# Fitting a helical minibinder to a Streptomyces I36 protein

How can a bundle of helices grip a surface made of strands and loops? The site on this target, a peptidase inhibitor family I36 protein from Streptomyces, mixes greasy side chains with polar and charged ones. A binder must shield the greasy groups from water while leaving the others either wet or suitably paired.

Target sequence: MTGKFLHSACAATVLTAGLLAGSASSASADSRYGCEWPRVCFYLTQADRNANRPTAAYQDAGYNQTLGPNSRGADSVYNSRNDDIALVRVGTSSVAVCISPNQSQGFDATITITAVRIQYEPSTCPSQLMTWPS

Starting binder, 93 residues: QSVEEKRAELRKKLSKLLKEDYGLGDEEVKATVKVQLDSLRGLMSKMTADELFFIVKVFINNGIEEAIAKGKEFTLLSIAKEFKALADKNFNQ

In silico complex, binder last:
């Protein structure tokens, strides 16, 4: 029971822990997937991310930004910032996925992300899901 | 799609996920899905079944990663209960 999903979680955690390890320089962590600090980078397809080629990027903080044709419905998002969170809106709902510093998040092909908000506080996501600020 | 139809669709998707991807037995699947569906009650009329299914998957995946990073024990039922607490605070008022 617990051992089975612990094995799955361990595999995912090893990859995440390797990515979160601060032993890499800030420039190295900040430039992952072709995404340079202080950008929150969007990748329309997995091929775009594998090629280290963001299809859109945002860096202004403190307000809601509607995603454009090169970011709306992206397959993944990477937050290159070091102490700021990125909220990504799920459809037109009141739900946002919160992406902590130096983390990425994938999105199912069946949903469309529609907006981003970069926030100076809190410095890390207090939960994985937050209310989309209006 | 009616709330009743959406709830039935989500029950099937969530049960399949927990059984096939996480290997839970039938009783733990039933208990966990009950909590997950209750957590979604305030969002049920506002989001599509696909969106609701996705946010549960996000919470599971990221909750597991957080628990392992903190050296904390967990079950999918305990993660579902954490989701309910978050949802009750933010979405089910």
């Amino acid at each position: 029971m617990t051992g089975k999903f612990l094995h799955s979680a361990c595999a995912a955690t090893v990859l995440t822990a390797g990515l979160l390890a601060g032993s890499a320089s800030s420039a190295s962590a900040d430039s992952r997937y072709g995404c340079e600090w202080p950008r929150v980078c969007f990748y329309l397809t997995q091929a775009d991310r594998n090629a280290n080629r963001p299809t859109a990027a945002y860096q202004d903080a403190g307000y809601n930004q509607t995603l454009g044709p090169n970011s709306r419905g992206a397959d993944s998002v990477y937050n290159s910032r070091n102490d700021d969170i990125a909220l990504v809106r799920v459809g037109t709902s009141s739900v946002a996925v919160c992406i902590s510093p130096n983390q990425s998040q994938g999105f199912d092909a069946t949903i469309t992300i529609t907006a981003v908000r970069i926030q100076y506080e809190p410095s890390t996501c207090p939960s994985q899901l937050m209310t989309w600020p209006s | 799609q009616s709330v009743e139809e959406k709830r039935a669709e989500l029950r099937k998707k969530l049960s399949k996920l927990l059984k096939e991807d996480y290997g839970l037995g039938d009783e733990e699947v039933k208990a966990t899905v009950k909590v997950q569906l209750d957590s979604l009650r305030g969002l049920m009329s506002k989001m599509t079944a696909d969106e609701l299914f996705f946010i549960v998957k996000v919470f599971i995946n990221n909750g597991i990663e957080e628990a392992i990073a903190k050296g904390k024990e967990f079950t999918l039922l305990s993660i579902a209960k954490e989701f309910k607490a978050l949802a009750d605070k933010n979405f089910n008022q």

Each mutant is made from the parent, meaning the best binder so far, and is compared with it. All structures and outcomes here are computed predictions, not measurements.

## 1. F54I

Is F54I tolerated without loss of affinity?

Prediction: No, much of the modelled affinity is lost.

In helix 3, the binder's Phe54 rests against target Phe107, Asp108 and Ile111. With isoleucine, no reliable binding pose emerges. Both side chains are hydrophobic, so the broad, flat ring probably matters.

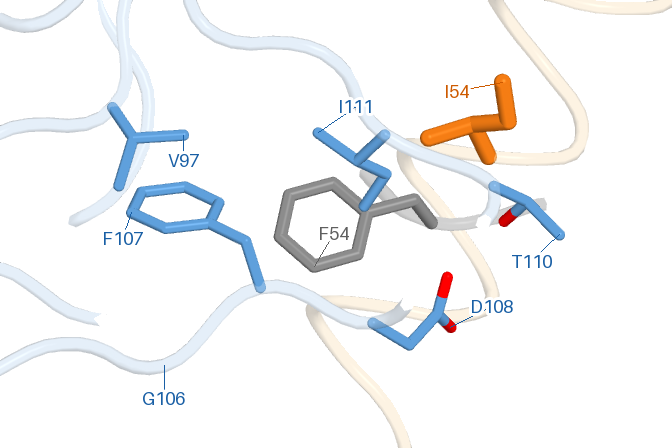
F54I near target Phe107, Asp108 and Ile111, with the old side chain gray, the new one orange and target residues blue. Here and below, any dashes link polar atoms that lie close in one sampled model; some don't hold up in repeat predictions, and the text doesn't count them.

## 2. F91R

What does F91R do to the strength of the complex?

Prediction: It greatly weakens the modelled complex.

The binder's Phe91, in helix 4, covers target Val95, Met130 and Thr131. The mutant cannot be placed with confidence, plausibly because arginine brings a charge to a largely nonpolar patch.

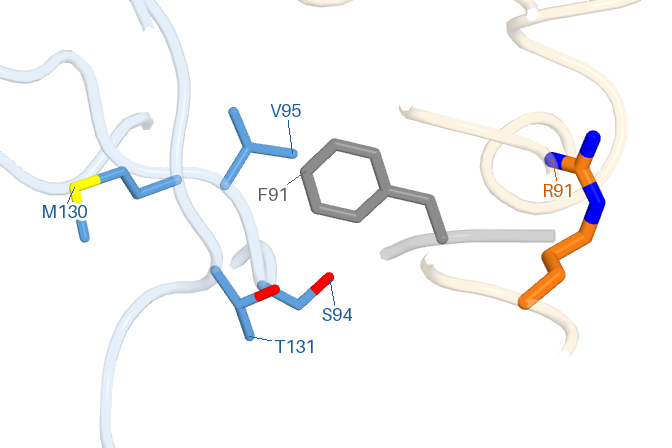
F91R laid onto the parent's pose, beside target Val95, Met130 and Thr131.

## 3. G23L, F59M and I64V

What is the expected effect of G23L, F59M and I64V on binding?

Prediction: They are expected to diminish it sharply.

Of these binder residues, only Phe59 has steady partners, target Gln128 and Leu129. The mutant's pose is uncertain. Losing the ring or disturbing the fold could be responsible, but the changes cannot be separated.

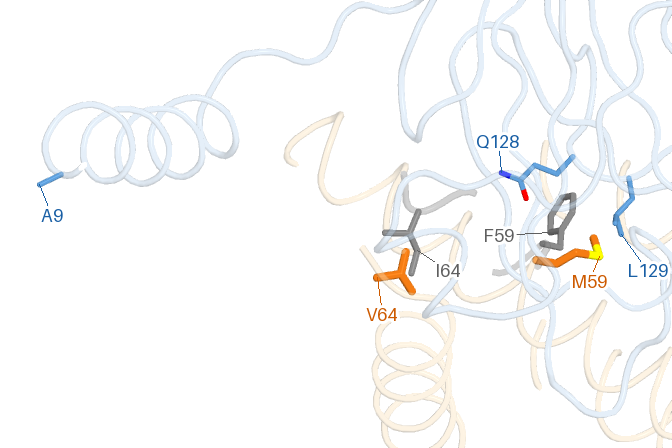
F59M and I64V with target Ala9, Gln128 and Leu129.

## 4. L14F

Does L14F improve binding to the target?

Prediction: Yes, computed binding improves greatly.

Neither side chain at this helix 1 position keeps contact with the target, and binder Phe91 even loses its contact with target Thr131. The contacts do not explain the gain, though a larger residue might fill the binder's interior better. This mutant becomes the parent.

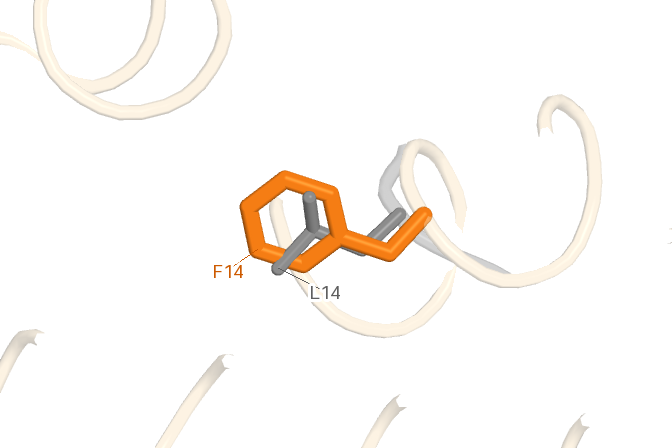
L14F, with no target residue close enough to be drawn.

## 5. I55P and K72E

Can I order I55P with K72E without worrying about losing binding?

Prediction: No, binding is expected to drop steeply.

Binder Ile55 leans on target Leu129, while Lys72 sits in a loop off the interface. The mutant has no convincing pose. Proline, which disrupts a helix's backbone hydrogen bonds, is the likelier cause, although it is not tested alone.

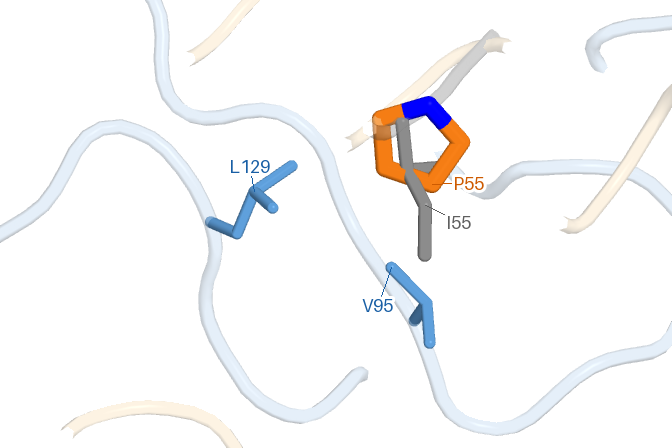
I55P laid onto the parent's pose, beside target Val95 and Leu129.

## 6. E51W, V58T and G63S

Are E51W, V58T and G63S tolerated?

Prediction: No, computed affinity falls a long way.

Along binder helix 3, Glu51 meets target Val90 and Ile111, Val58 meets target Gln105, and Gly63 grazes target Gln128. Added bulk or polarity may spoil this face, but without a dependable pose the cause stays open.

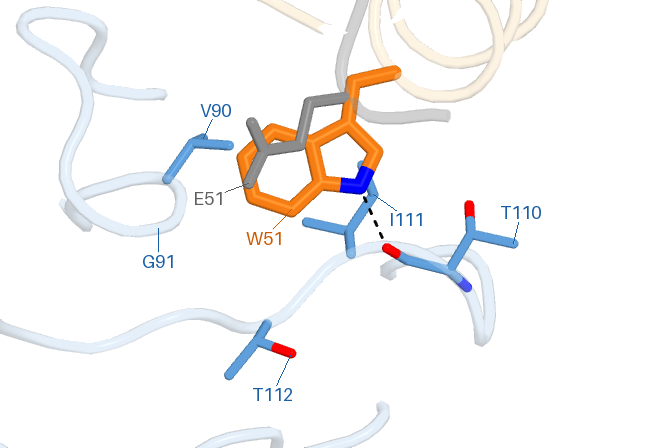
E51W near target Val90, Thr110 and Ile111.

## 7. F54R and N62H

What do F54R and N62H do to the strength of the complex?

Prediction: They severely weaken the modelled complex.

Binder Phe54 spans target Gly106, Phe107, Asp108 and Ile111, and binder Asn62 hydrogen-bonds to target Gln105. Arginine might seem a good partner for the aspartate, yet no clear pose results. This fits a need for the ring, though N62H may contribute.

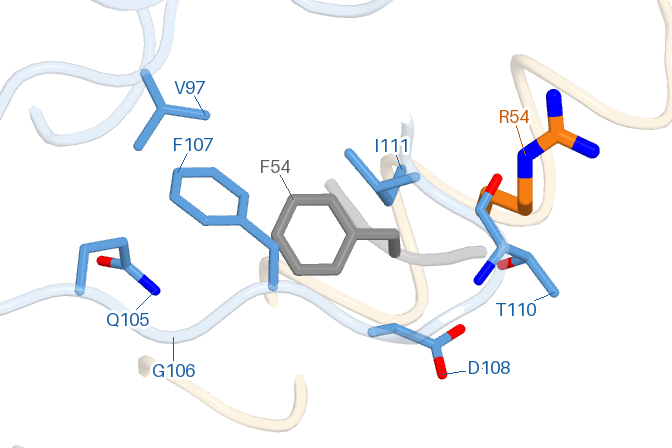
F54R near target Gly106, Phe107, Asp108 and Ile111.

## 8. S39G and M44I

In short, how should S39G and M44I affect binding?

Prediction: They are expected to enhance it.

Neither helix 2 position has a steady target partner before or after, but binder Phe91 regains its contact with target Thr131. The benefit may be indirect, through the way the helices settle together. Both changes join L14F in the parent.

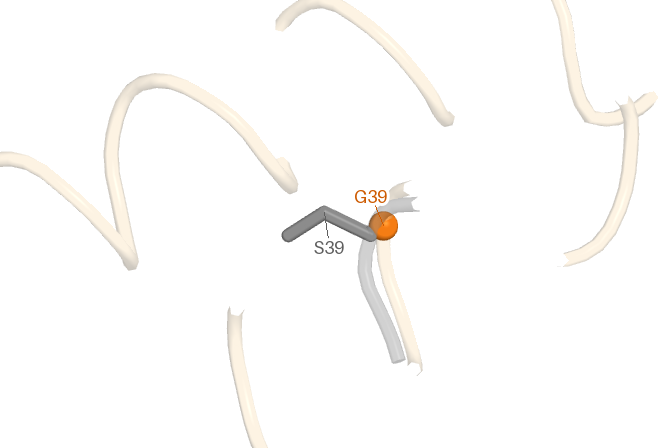
S39G, with no target residue near enough to appear.

## 9. F59S

Does F59S improve binding to the target?

Prediction: No, it is roughly neutral in the model.

Binder Phe59 lies against target Gln128 and Leu129, whereas serine only brushes the leucine. Binder Val58 picks up both partners, and binder Leu86 reaches target Ser127. These gains may offset the missing ring and the lost links from binder Ile55 to target Val95 and from binder Asn62 to target Gln105. The parent keeps Phe59.

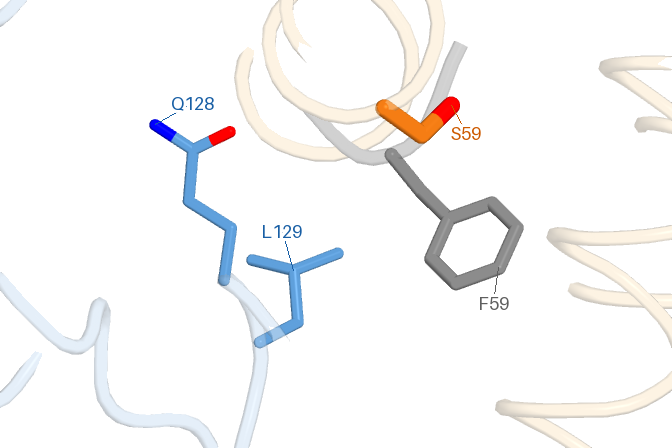
F59S beside target Gln128 and Leu129.

## 10. I55W and N62S

Can I make I55W and N62S without risking binding?

Prediction: No, expect a large drop.

Binder Ile55 fits against target Val95 and Leu129, and binder Asn62 reaches target Gln105 and Gln128. The mutant's placement is unresolved. Tryptophan may be too bulky here, although the shorter serine could also play a part.

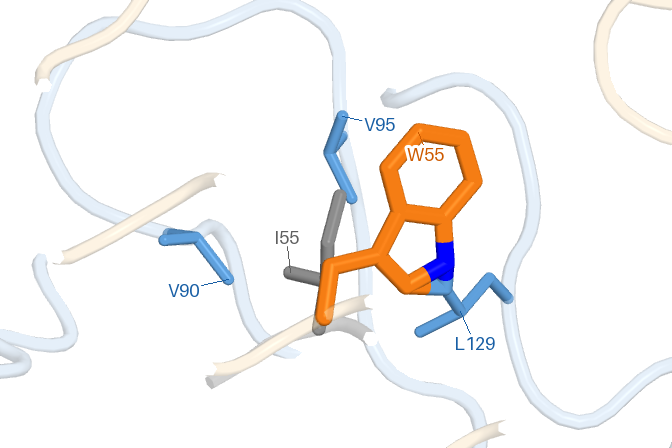
I55W near target Val90, Val95 and Leu129.

## 11. E51L and I55V

Does affinity survive E51L with I55V?

Prediction: No, the computed loss is large.

Binder Glu51 and Ile55 together cover target Val90, Ile111, Val95 and Leu129. Leucine and valine sound suited to such partners, yet they yield no trustworthy pose. Exact shape, or glutamate's charge, may matter more than greasiness.

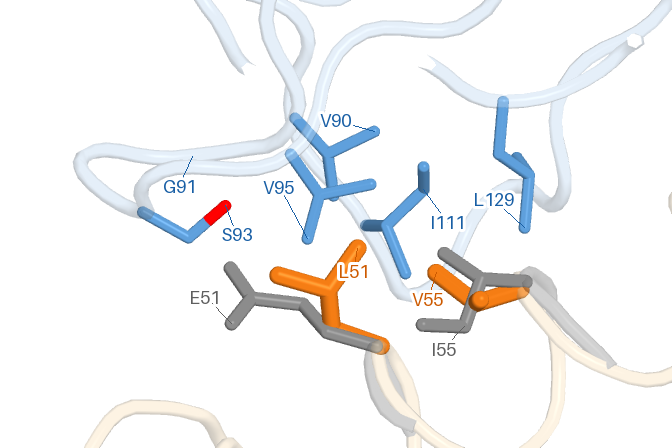
E51L and I55V laid onto the parent's pose, with target Val90, Val95, Ile111 and Leu129.

## 12. V58Q, N62Q and N90Y

How do V58Q, N62Q and N90Y alter the strength of the complex?

Prediction: The modelled complex is far weaker.

Both new glutamines keep their predecessors' contacts, including the hydrogen bond from position 62 to target Gln105. Binder Tyr90 trades a faint touch on target Thr131 for packing against target Ser127. However, binder Ile55 loses target Val95 and Leu129, and binder Phe91 loses target Thr131. The preserved polar contact apparently cannot make up for lost packing.

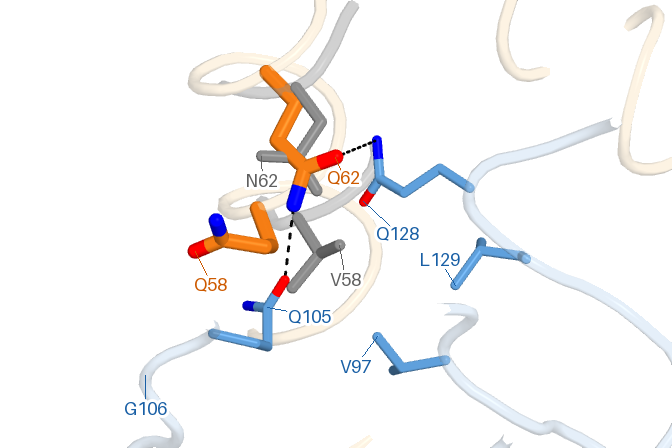
N62Q and V58Q with target Gln105, Gln128 and Leu129.

## 13. E66R

What effect on binding should I report for E66R?

Prediction: It is expected to diminish binding.

In helix 3, binder Glu66 hardly reaches target Gln128, while arginine forms a hydrogen bond to it. That contact does not explain the decline. Perhaps the bond fails to repay the cost of displacing water and restraining a long side chain.

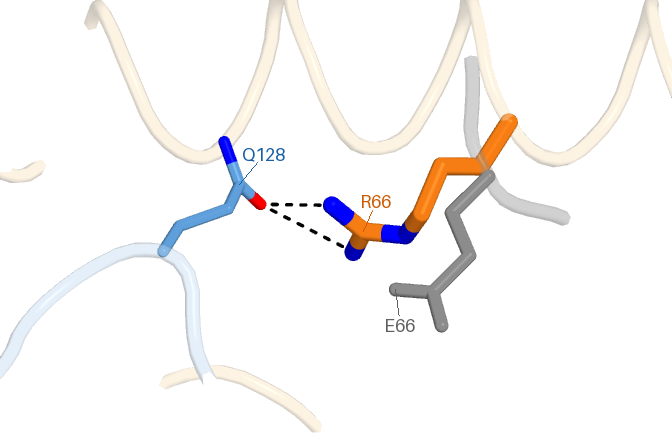
E66R beside target Gln128.

## 14. M47W and N90T

Do M47W and N90T improve binding?

Prediction: No, they make computed binding much worse.

From a binder loop, Met47 nestles against target Ser93 and Val95, while binder Asn90 only skims target Thr131. No credible pose is found for the mutant. A rigid tryptophan may not fit where flexible methionine does, but neither change is isolated.

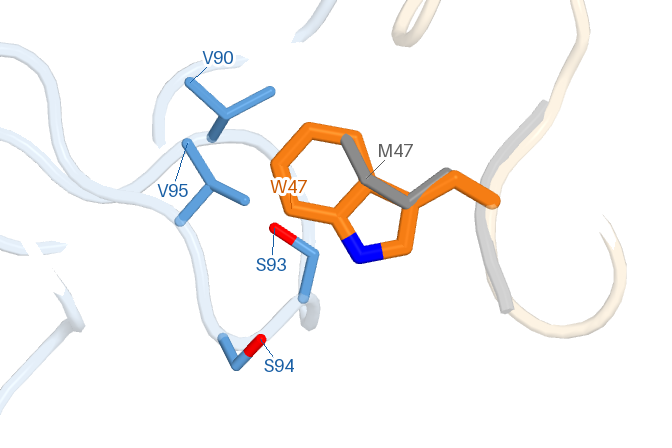
M47W laid onto the parent's pose, near target Ser93 and Val95.

## 15. M47Q, G63N and F91Y

Can I order M47Q, G63N and F91Y and expect binding to hold?

Prediction: No, modelled binding drops sharply.

Each new residue makes a hydrogen bond: Gln47 to target Ser93, Asn63 to target Gln128, and Tyr91 to the backbone of target Met130. Meanwhile, position 47 loses target Val95 and position 91 loses target Thr131. Since water already offers hydrogen bonds, this is probably a poor trade.

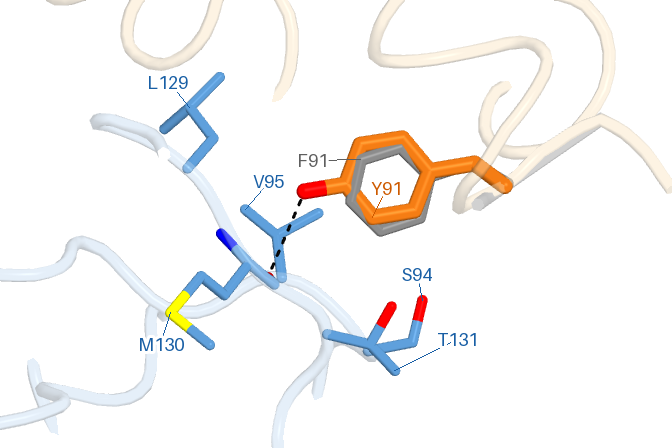
F91Y near target Val95, Met130 and Thr131.

## 16. D50E, E51N and F91W

Are D50E, E51N and F91W tolerated without loss of affinity?

Prediction: No, computed affinity declines.

Binder Trp91 keeps the old ring's partners, adds target Leu129 and hydrogen-bonds to target Thr131, and further contacts appear elsewhere. However, binder Glu50 only grazes target Thr110, where aspartate packs, and binder Asn51 lacks glutamate's contact with target Ile111. Loosening this end of helix 3 may outweigh the gains, though the effect of F91W alone is unknown.

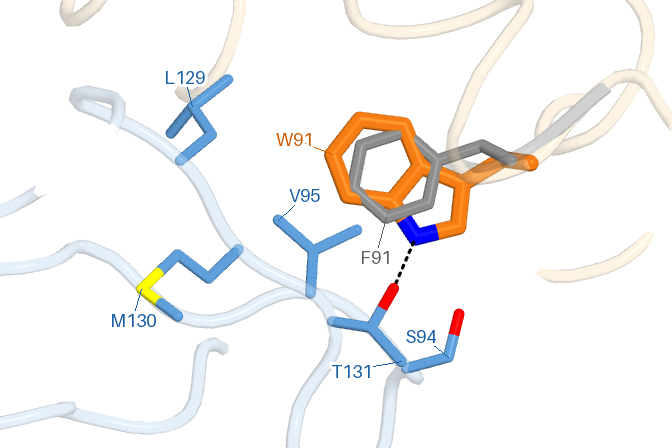
F91W with the parent laid onto the new pose, near target Val95, Leu129, Met130 and Thr131.

## 17. D38E, A49V and N62G

What do D38E, A49V and N62G do to the strength of the complex?

Prediction: They strengthen the modelled complex.

Binder positions 38 and 49, in helices 2 and 3, have no lasting target contact before or after. Binder Gly62 gives up the hydrogen bond to target Gln105 and scarcely meets target Gln128. That bond seems dispensable, but the contacts do not reveal which change helps. All three pass into the parent.

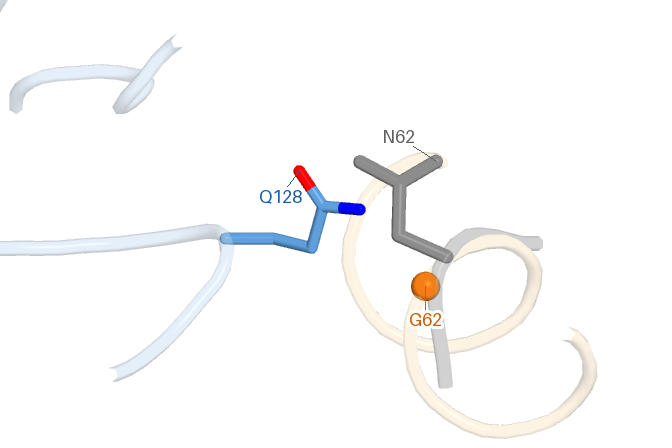
N62G with the previous parent laid onto the new pose, beside target Gln128.

## 18. F74N and F91R

What is the expected effect of F74N with F91R?

Prediction: Binding is expected to diminish greatly.

Binder Phe74 lies in a loop without a steady target partner, whereas Phe91 covers target Val95, Met130 and Thr131. As with F91R alone, no reliable pose remains, so the arginine is probably enough to explain the result.

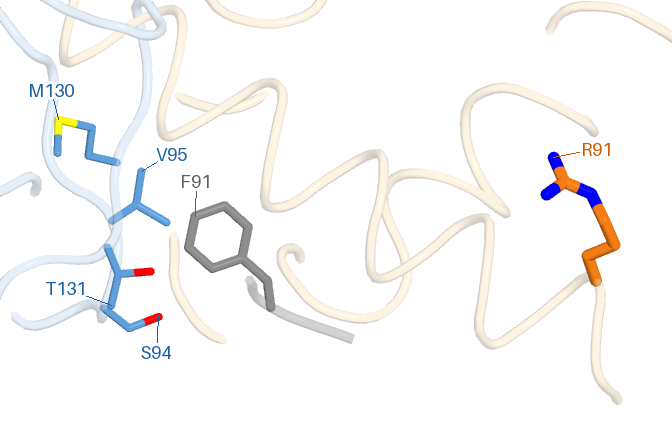
F91R laid onto the parent's pose, with target Ser94, Val95, Met130 and Thr131.

## 19. F54V, I55V and I68A

Do F54V, I55V and I68A improve binding to the target?

Prediction: No, computed binding is far worse.

All three shrink hydrophobic side chains in helix 3, and the pose becomes uncertain. In the parent, Phe54 covers target Phe107, Asp108 and Ile111, Ile55 covers target Val95 and Leu129, and Ile68 has no steady target contact. Losing the ring is a likely cause, given F54I, though the other changes may add to it.

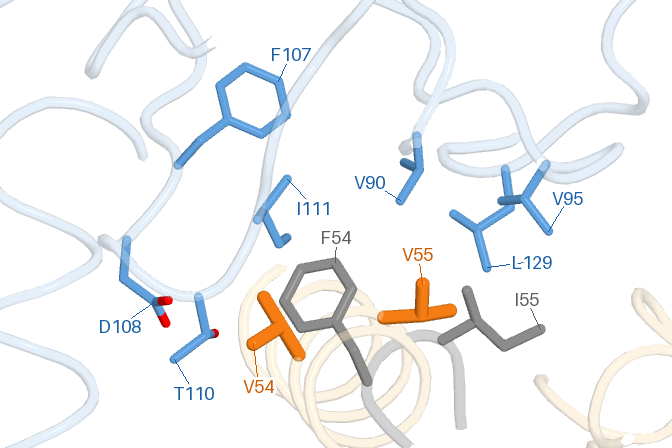
F54V and I55V with target Val95, Phe107, Asp108, Ile111 and Leu129.

## The resulting design

The best design overall carries L14F, D38E, S39G, M44I, A49V and N62G. It is predicted to bind far better than the start, and its interface is modelled with confidence.

Final sequence: QSVEEKRAELRKKFSKLLKEDYGLGDEEVKATVKVQLEGLRGLISKMTVDELFFIVKVFINGGIEEAIAKGKEFTLLSIAKEFKALADKNFNQ

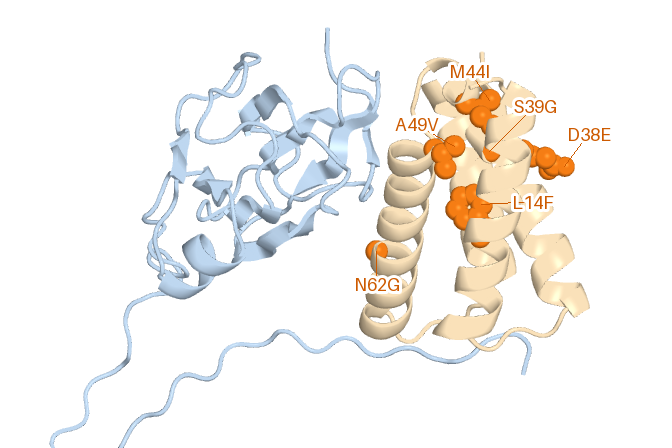
The whole final complex, with the target pale blue, the binder pale orange and side chains that differ from the start as orange spheres.

## What this target wants from a binder

The predictions favor closely fitted hydrophobic packing built around two binder rings: Phe54 against target Phe107, Asp108 and Ile111, and Phe91 against target Val95, Met130 and Thr131. The binder's Leu43, flexible Met47 and branched Ile55 cover target Val95, while its Ile55, Val58, Phe59, Phe83 and Leu86 surround target Leu129. Within that group, position 59 also accepts serine.

Among the binder's charged residues, the favored design keeps Asp50 on target Thr110, Glu51 on target Val90 and Ile111, and Lys57 in a salt bridge with target Asp108, although none is tested alone. Position 62 can do without its hydrogen bond.

The predictions argue against removing the ring at binder position 54 or placing arginine at 66 or 91. Less directly, they discourage reshaping positions 47, 51 and 55, or trading packing for hydrogen bonds. They favor preserving the hydrophobic face and exploring positions off the interface, where most of the retained changes lie.